The binder covers a patch of short strands, helices and loops on a DUF1488 domain-containing protein from Rhodopseudomonas. Charged, small polar and hydrophobic side chains lie close together on this surface.

Target sequence: MALTSGKFRSYDCDRSVVLFSMMDDDTEIDCAVSTTAMDALEGAARTPANQREPQFMRLRASIEALAAQKFLKSELEGHPAGIILRSIDVRK

Starting binder, an antibody Fv: VH: EVQLVESGGGLIQPGGSLRLSCAASGLTVSLEGMSWVRQAPGKGLEWVSVLLNDGDTSYAGSVKGRFTISRDNSKNTLYLQMNSLRAEDTAVYYCARIDDFYSMDVWGQGTTVTVSS VL: DIQMTQSPSSLSASVGDRVTITCRASQSIILSLNWYQQKPGKAPKLLIYAADILYSGVPSRFSGSGSGTDFTLTISSLQPEDFATYYCQQDRSLESFTFGPGTKVDIK

Binder residues carry the prefix HC (heavy chain) or LC (light chain), and those without a prefix belong to the target. Numbering is sequential along each chain. All structures and binding outcomes here are computed, and none has been checked by experiment. Each mutant is made from, and compared with, the parent sequence, meaning the best design so far.

## Mutant 1: HC Phe101Tyr

HC Phe101, in CDR-H3, rests against target Val17, Ser34, Ile84 and Arg86. Is HC Phe101Tyr harmful or helpful?

Very harmful, the prediction says. No reliable bound arrangement emerges, so the new contacts are unknown. Tyrosine adds only a hydroxyl, which may be costly to bury beside valine and isoleucine. The phenylalanine stays.

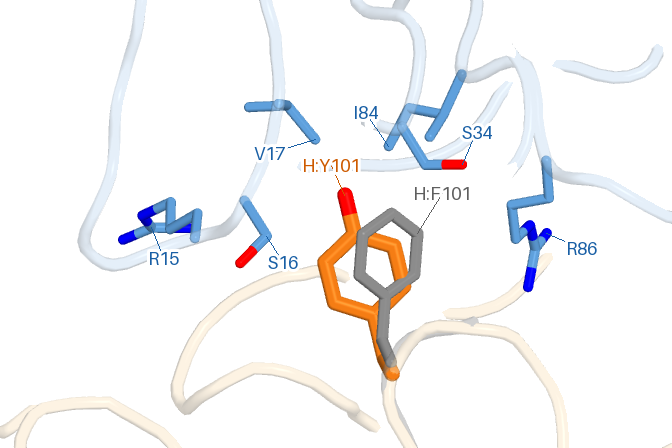
HC Phe101Tyr, with the old side chain in gray, the new one in orange, and target residues including Val17, Ile84 and Arg86 in blue. The close-ups each come from a single predicted structure, whose polar contacts are dashed; the text counts only contacts that most of the models share.

## Mutant 2: LC Tyr55Phe

LC Tyr55, in CDR-L2, only grazes target Glu77 and Arg86. Where does LC Tyr55Phe stand relative to the parent sequence?

About level in predicted binding, and it is not kept. Phenylalanine brushes the same residues, suggesting that the hydroxyl contributes little.

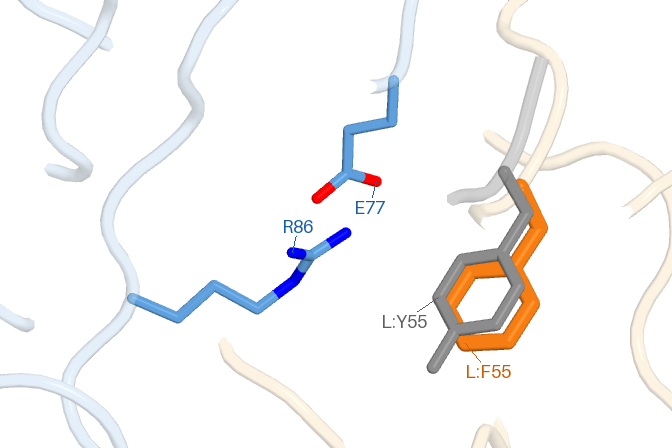
LC Tyr55Phe beside target Glu77 and Arg86.

## Mutant 3: LC Ser56Arg

LC Ser56, in CDR-L2, lies against target Glu77. What is the predicted binding consequence of LC Ser56Arg?

Negligible. Arginine still meets Glu77 but also approaches the positive Arg86, so attraction and repulsion may cancel. Serine remains.

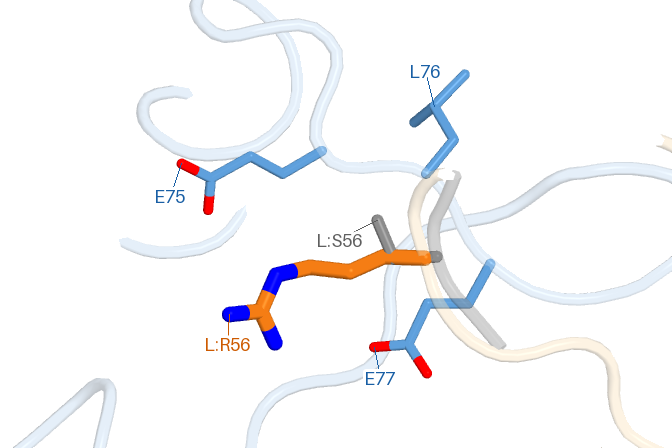
LC Ser56Arg with target Glu75, Leu76 and Glu77.

## Mutant 4: HC Asp100His

HC Asp100, in CDR-H3, hydrogen-bonds to target Ser34 and to both the side chain and backbone of Ser87, while fitting against Thr36 and Arg86. Does HC Asp100His gain or lose affinity?

It loses a great deal of predicted affinity and is dropped. The mutant cannot be placed on the target with confidence. A bulky imidazole probably cannot reproduce the hydrogen bonds that a compact carboxylate accepts.

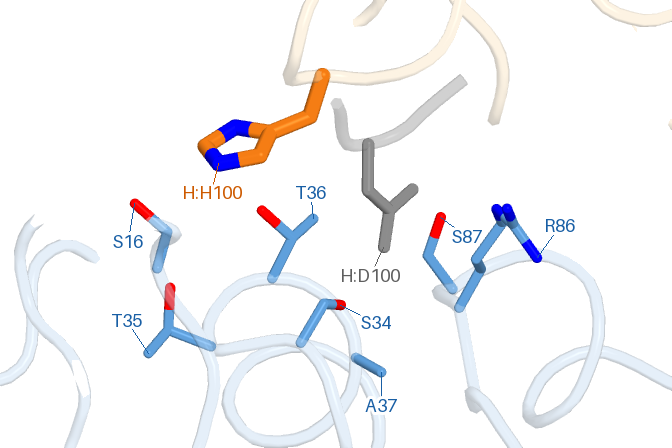
HC Asp100His laid onto the parent's pose, near target Ser34, Thr36, Arg86 and Ser87.

## Mutant 5: HC Asp99Gly

HC Asp99, in CDR-H3, lies against target Arg86 and forms a salt bridge with it. Is the interaction likely to be reinforced by HC Asp99Gly?

No, it is predicted to be severely undermined, and the modelled pose is uncertain. Glycine removes the charge that pairs with Arg86 and may also loosen the loop. The aspartate is retained.

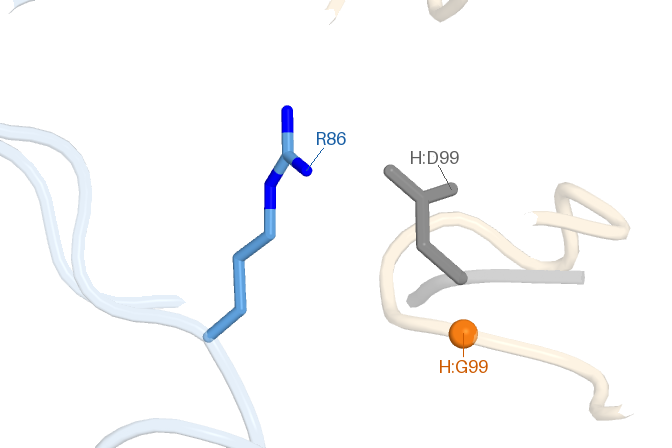
HC Asp99Gly next to target Arg86.

## Mutant 6: LC Leu54Pro

LC Leu54, in CDR-L2, touches target Gly78, and their backbones share a hydrogen bond. With LC Leu54Pro, would the complex be more or less stable?

About equally stable, as modelled, so leucine stays. Both contacts persist. Proline has no backbone NH, which suggests that the binder supplies the carbonyl to this bond.

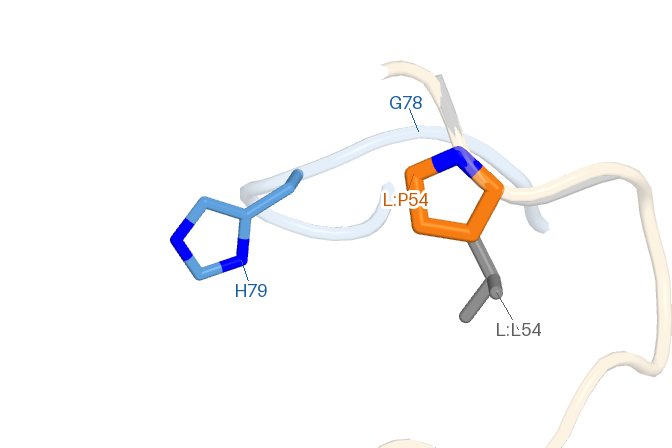
LC Leu54Pro with target Gly78 and His79.

## Mutant 7: LC Leu54Phe

The same leucine beside target Gly78 now gives way to an aromatic ring. Is LC Leu54Phe harmful or helpful?

Neither, by prediction, and the parent sequence stands. Phenylalanine keeps the backbone bond and the packing at Gly78, but its ring finds no additional partner.

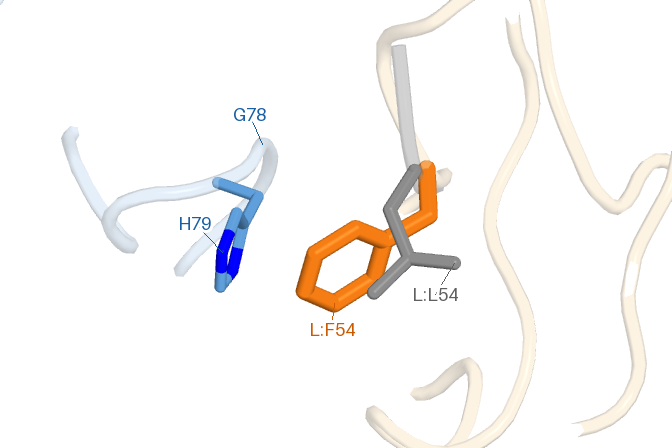
LC Leu54Phe with target Gly78 and His79.

## Mutant 8: LC Leu54Trp

LC Leu54Trp puts a still larger ring where leucine meets target Gly78. Where does this mutant stand against the parent sequence?

Roughly level in computed binding, and it is not adopted. Tryptophan preserves the Gly78 contacts and also reaches His79, without evident benefit. This position seems to work mainly through its backbone.

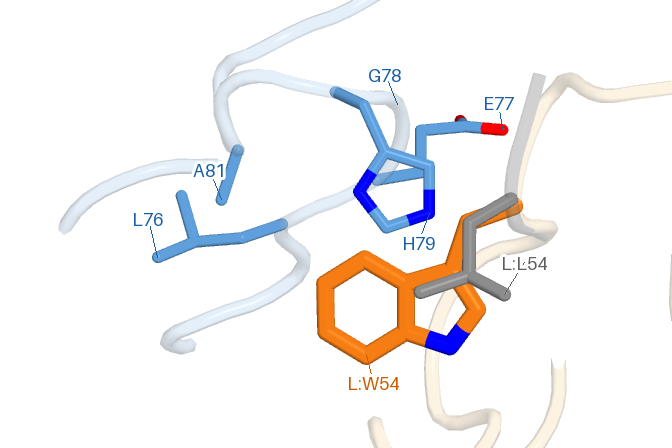
LC Leu54Trp near target Glu77, Gly78 and His79.

## Mutant 9: HC Asp100Glu

HC Asp100Glu keeps the charge but lengthens the side chain that bonds to target Ser34 and Ser87. What, briefly, is the predicted consequence for binding?

A steep decline, with no dependable pose to inspect. Since histidine also fares badly, the site probably needs the exact reach and shape of aspartate, and charge alone is not enough. The replacement is discarded.

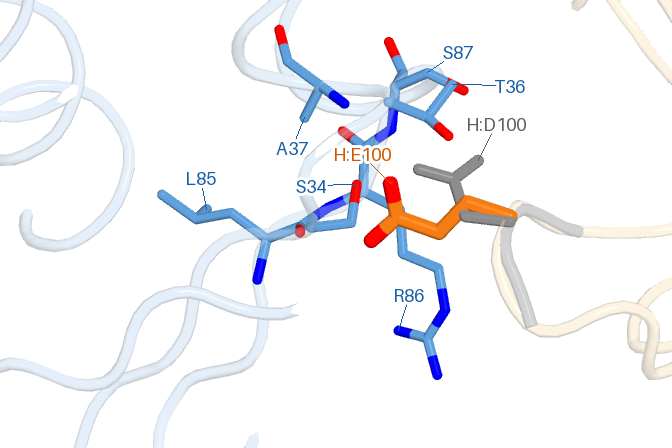
HC Asp100Glu laid onto the parent's pose, near target Ser34, Thr36, Arg86 and Ser87.

## Mutant 10: LC Leu31Val

LC Leu31, in CDR-L1, makes only glancing contact with target Arg15. Does LC Leu31Val gain or lose affinity?

It gains predicted affinity and becomes the parent sequence. Valine settles against Asp14 and Arg15, while LC Ile30 now meets Asp14 and LC Ala50 meets Arg15. The shorter, beta-branched side chain may let this target loop sit closer. That apparently outweighs losing the backbone hydrogen bond from HC Leu31 to Arg91, along with the packing of HC Arg97 against Ile88 and HC Phe101 against Ser34.

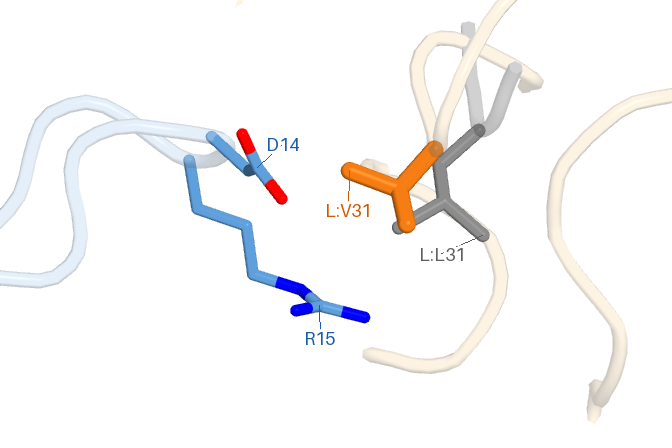
LC Leu31Val beside target Asp14 and Arg15.

## Mutant 11: LC Tyr49Asn

LC Tyr49, a framework residue, hydrogen-bonds to target Glu77 and Arg86. Is LC Tyr49Asn likely to reinforce the interaction?

No, it is expected to undermine it, so tyrosine stays. Asparagine hardly reaches Arg86 and is presumably too short to make either bond. LC Ala50 also loses a backbone hydrogen bond to Arg15, although HC Leu31 recovers its bond to Arg91 and HC Phe101 its contact with Ser34.

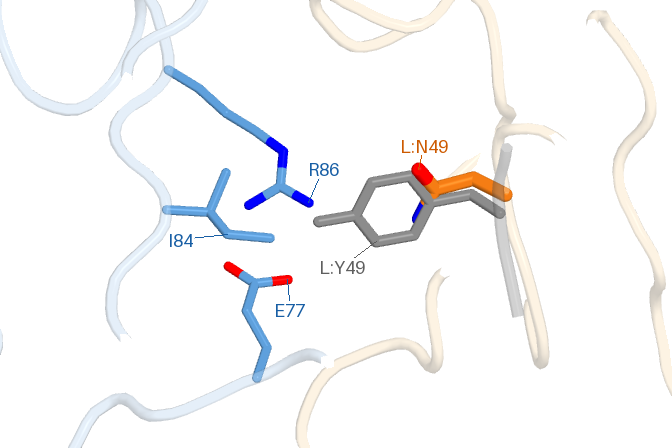
LC Tyr49Asn with target Glu77, Ile84 and Arg86.

## Mutant 12: LC Asp91Ser

LC Asp91, in CDR-L3, has no lasting contact with the target. Would LC Asp91Ser make the complex more or less stable?

More stable, as computed, and the replacement is carried forward. Serine makes no consistent contact either, and LC Ser56 stops packing against Glu77, so the contacts do not explain the gain.

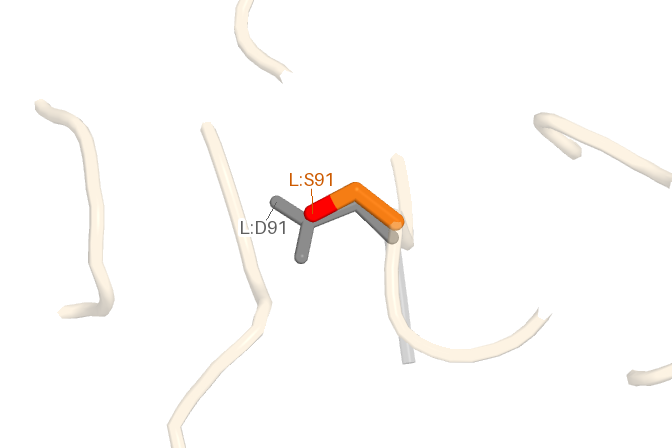
LC Asp91Ser, with no target residue near enough to be drawn.

## Mutant 13: LC Val31Leu

LC Val31 sits against target Asp14 and Arg15. Is restoring the original residue, through LC Val31Leu, harmful or helpful?

Harmful, according to the prediction. Leucine touches Arg15 but not Asp14, and the backbone bond from LC Ala50 to Arg15 disappears, though LC Ser56 regains Glu77. Valine is kept, its compact shape again seeming the better fit.

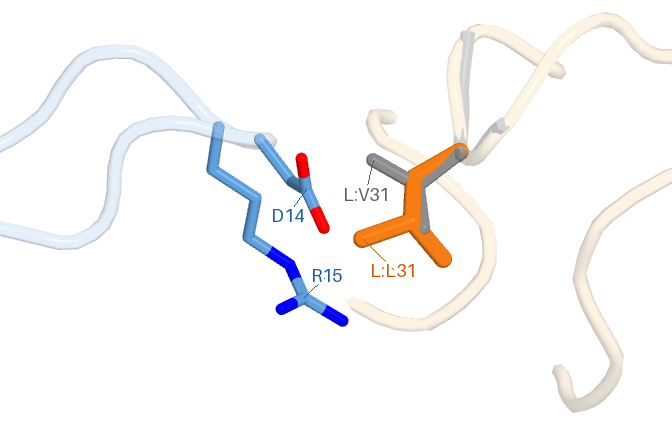
LC Val31Leu beside target Asp14 and Arg15.

## Mutant 14: LC Val31Thr

LC Val31Thr swaps a methyl for a hydroxyl in the side chain that meets target Asp14 and Arg15. Where does it stand relative to the parent sequence?

Far behind in predicted binding, and it is set aside. Threonine only skims Arg15, which also loses its bond to the LC Ala50 backbone and its packing with LC Ile53. Threonine is close to valine in shape, so the position appears to need a side chain that is nonpolar as well as compact.

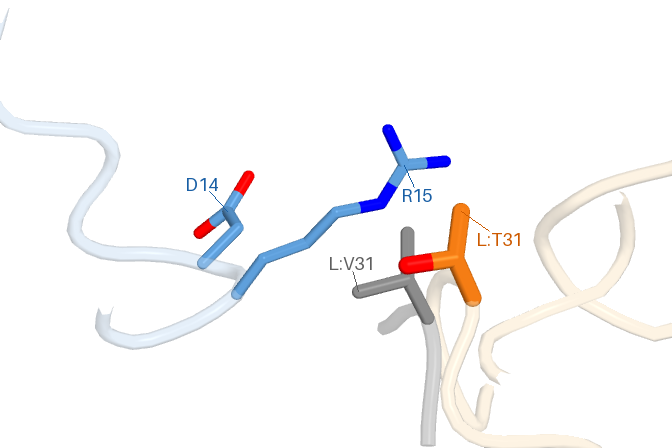
LC Val31Thr beside target Asp14 and Arg15.

## Mutant 15: HC Phe101Tyr

In the current parent sequence, HC Phe101 contacts target Val17, Ile84 and Arg86. In short, what is the predicted binding consequence of HC Phe101Tyr in this setting?

A large decline again, so phenylalanine remains. Tyrosine hydrogen-bonds to the Arg15 backbone and lies against Arg15 and Arg86, but leaves Val17 and Ile84. Arg86 loses its packing with HC Asp99 and trades its hydrogen bond to LC Tyr49 for simple contact, while the LC Ala50 bond to Arg15 breaks.

HC Arg97 regains Ile88 and the LC Ser56 backbone bonds to Glu77, evidently without compensating. The hydroxyl probably draws the ring out of its hydrophobic seat.

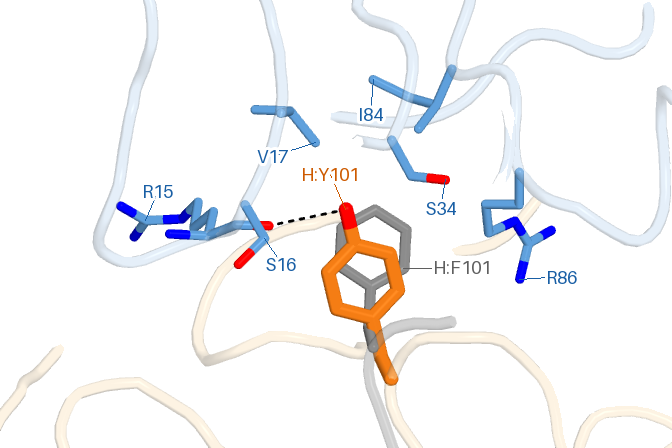
HC Phe101Tyr among target Arg15, Val17, Ile84 and Arg86.

## Mutant 16: LC Ile53Trp

LC Ile53, in CDR-L2, leans on target Arg15. Is the interaction likely to be reinforced by LC Ile53Trp?

Yes, it is predicted to be reinforced, and the replacement is kept. Tryptophan retains Arg15 and extends to Val17, Leu19, Ala32, Gly78, His79 and Ile84, while LC Asp52 gains contact with His79. LC Leu54 no longer packs against Gly78, and LC Ser56 loses a hydrogen bond to the Leu76 backbone. The broad indole likely more than repays these losses by covering hydrophobic strand residues beyond the reach of isoleucine.

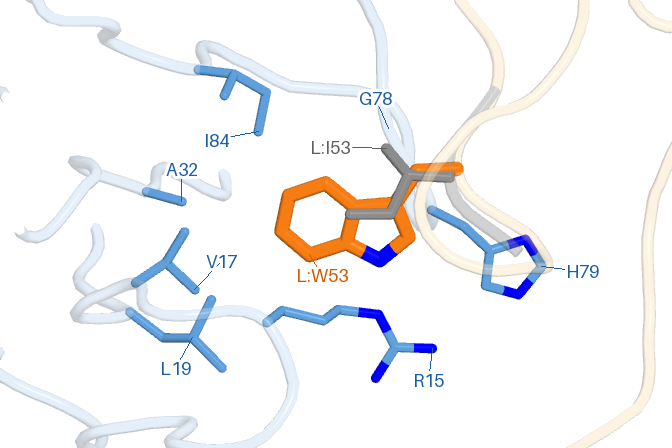
LC Ile53Trp among target Arg15, Val17, Leu19, Ala32, Gly78, His79 and Ile84.

## What this target wants

The best design combines LC Leu31Val, LC Asp91Ser and LC Ile53Trp. Its predicted binding is far better than that of the starting binder, and its interface is modelled with confidence.

Final sequence: VH: EVQLVESGGGLIQPGGSLRLSCAASGLTVSLEGMSWVRQAPGKGLEWVSVLLNDGDTSYAGSVKGRFTISRDNSKNTLYLQMNSLRAEDTAVYYCARIDDFYSMDVWGQGTTVTVSS VL: DIQMTQSPSSLSASVGDRVTITCRASQSIIVSLNWYQQKPGKAPKLLIYAADWLYSGVPSRFSGSGSGTDFTLTISSLQPEDFATYYCQQSRSLESFTFGPGTKVDIK

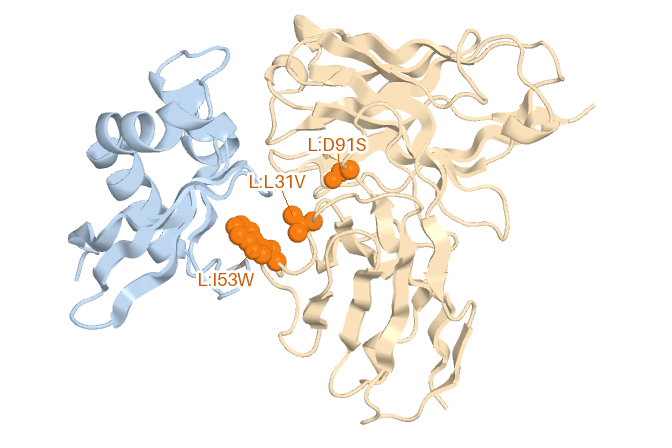
The whole final complex, with the target in pale blue, the binder in pale orange and the side chains that differ from the start as orange spheres.

In CDR-H3, the predictions favor keeping HC Asp99 for its salt bridge to target Arg86, HC Asp100 for its hydrogen bonds to Ser34 and Ser87, and the nonpolar ring of HC Phe101 against Val17 and Ile84. HC Glu32 pairs with Arg91 and LC Asp52 with Arg15, though no mutant tests either salt bridge.

On the light chain, they favor a compact hydrophobe, LC Val31, beside Asp14 and Arg15, a large aromatic, LC Trp53, over the hydrophobic strand surface, and the long reach of LC Tyr49 toward Glu77 and Arg86. LC Ser91 is preferred to aspartate for reasons that remain unclear. LC positions 54, 55 and 56 tolerate the replacements tried but gain nothing from them.

The predictions argue against removing the charge of HC Asp99, enlarging HC Asp100, shortening LC Tyr49 or lengthening LC Val31. They also warn against introducing a hydroxyl at HC Phe101 or LC Val31, where a replacement that looks conservative carries a large computed cost.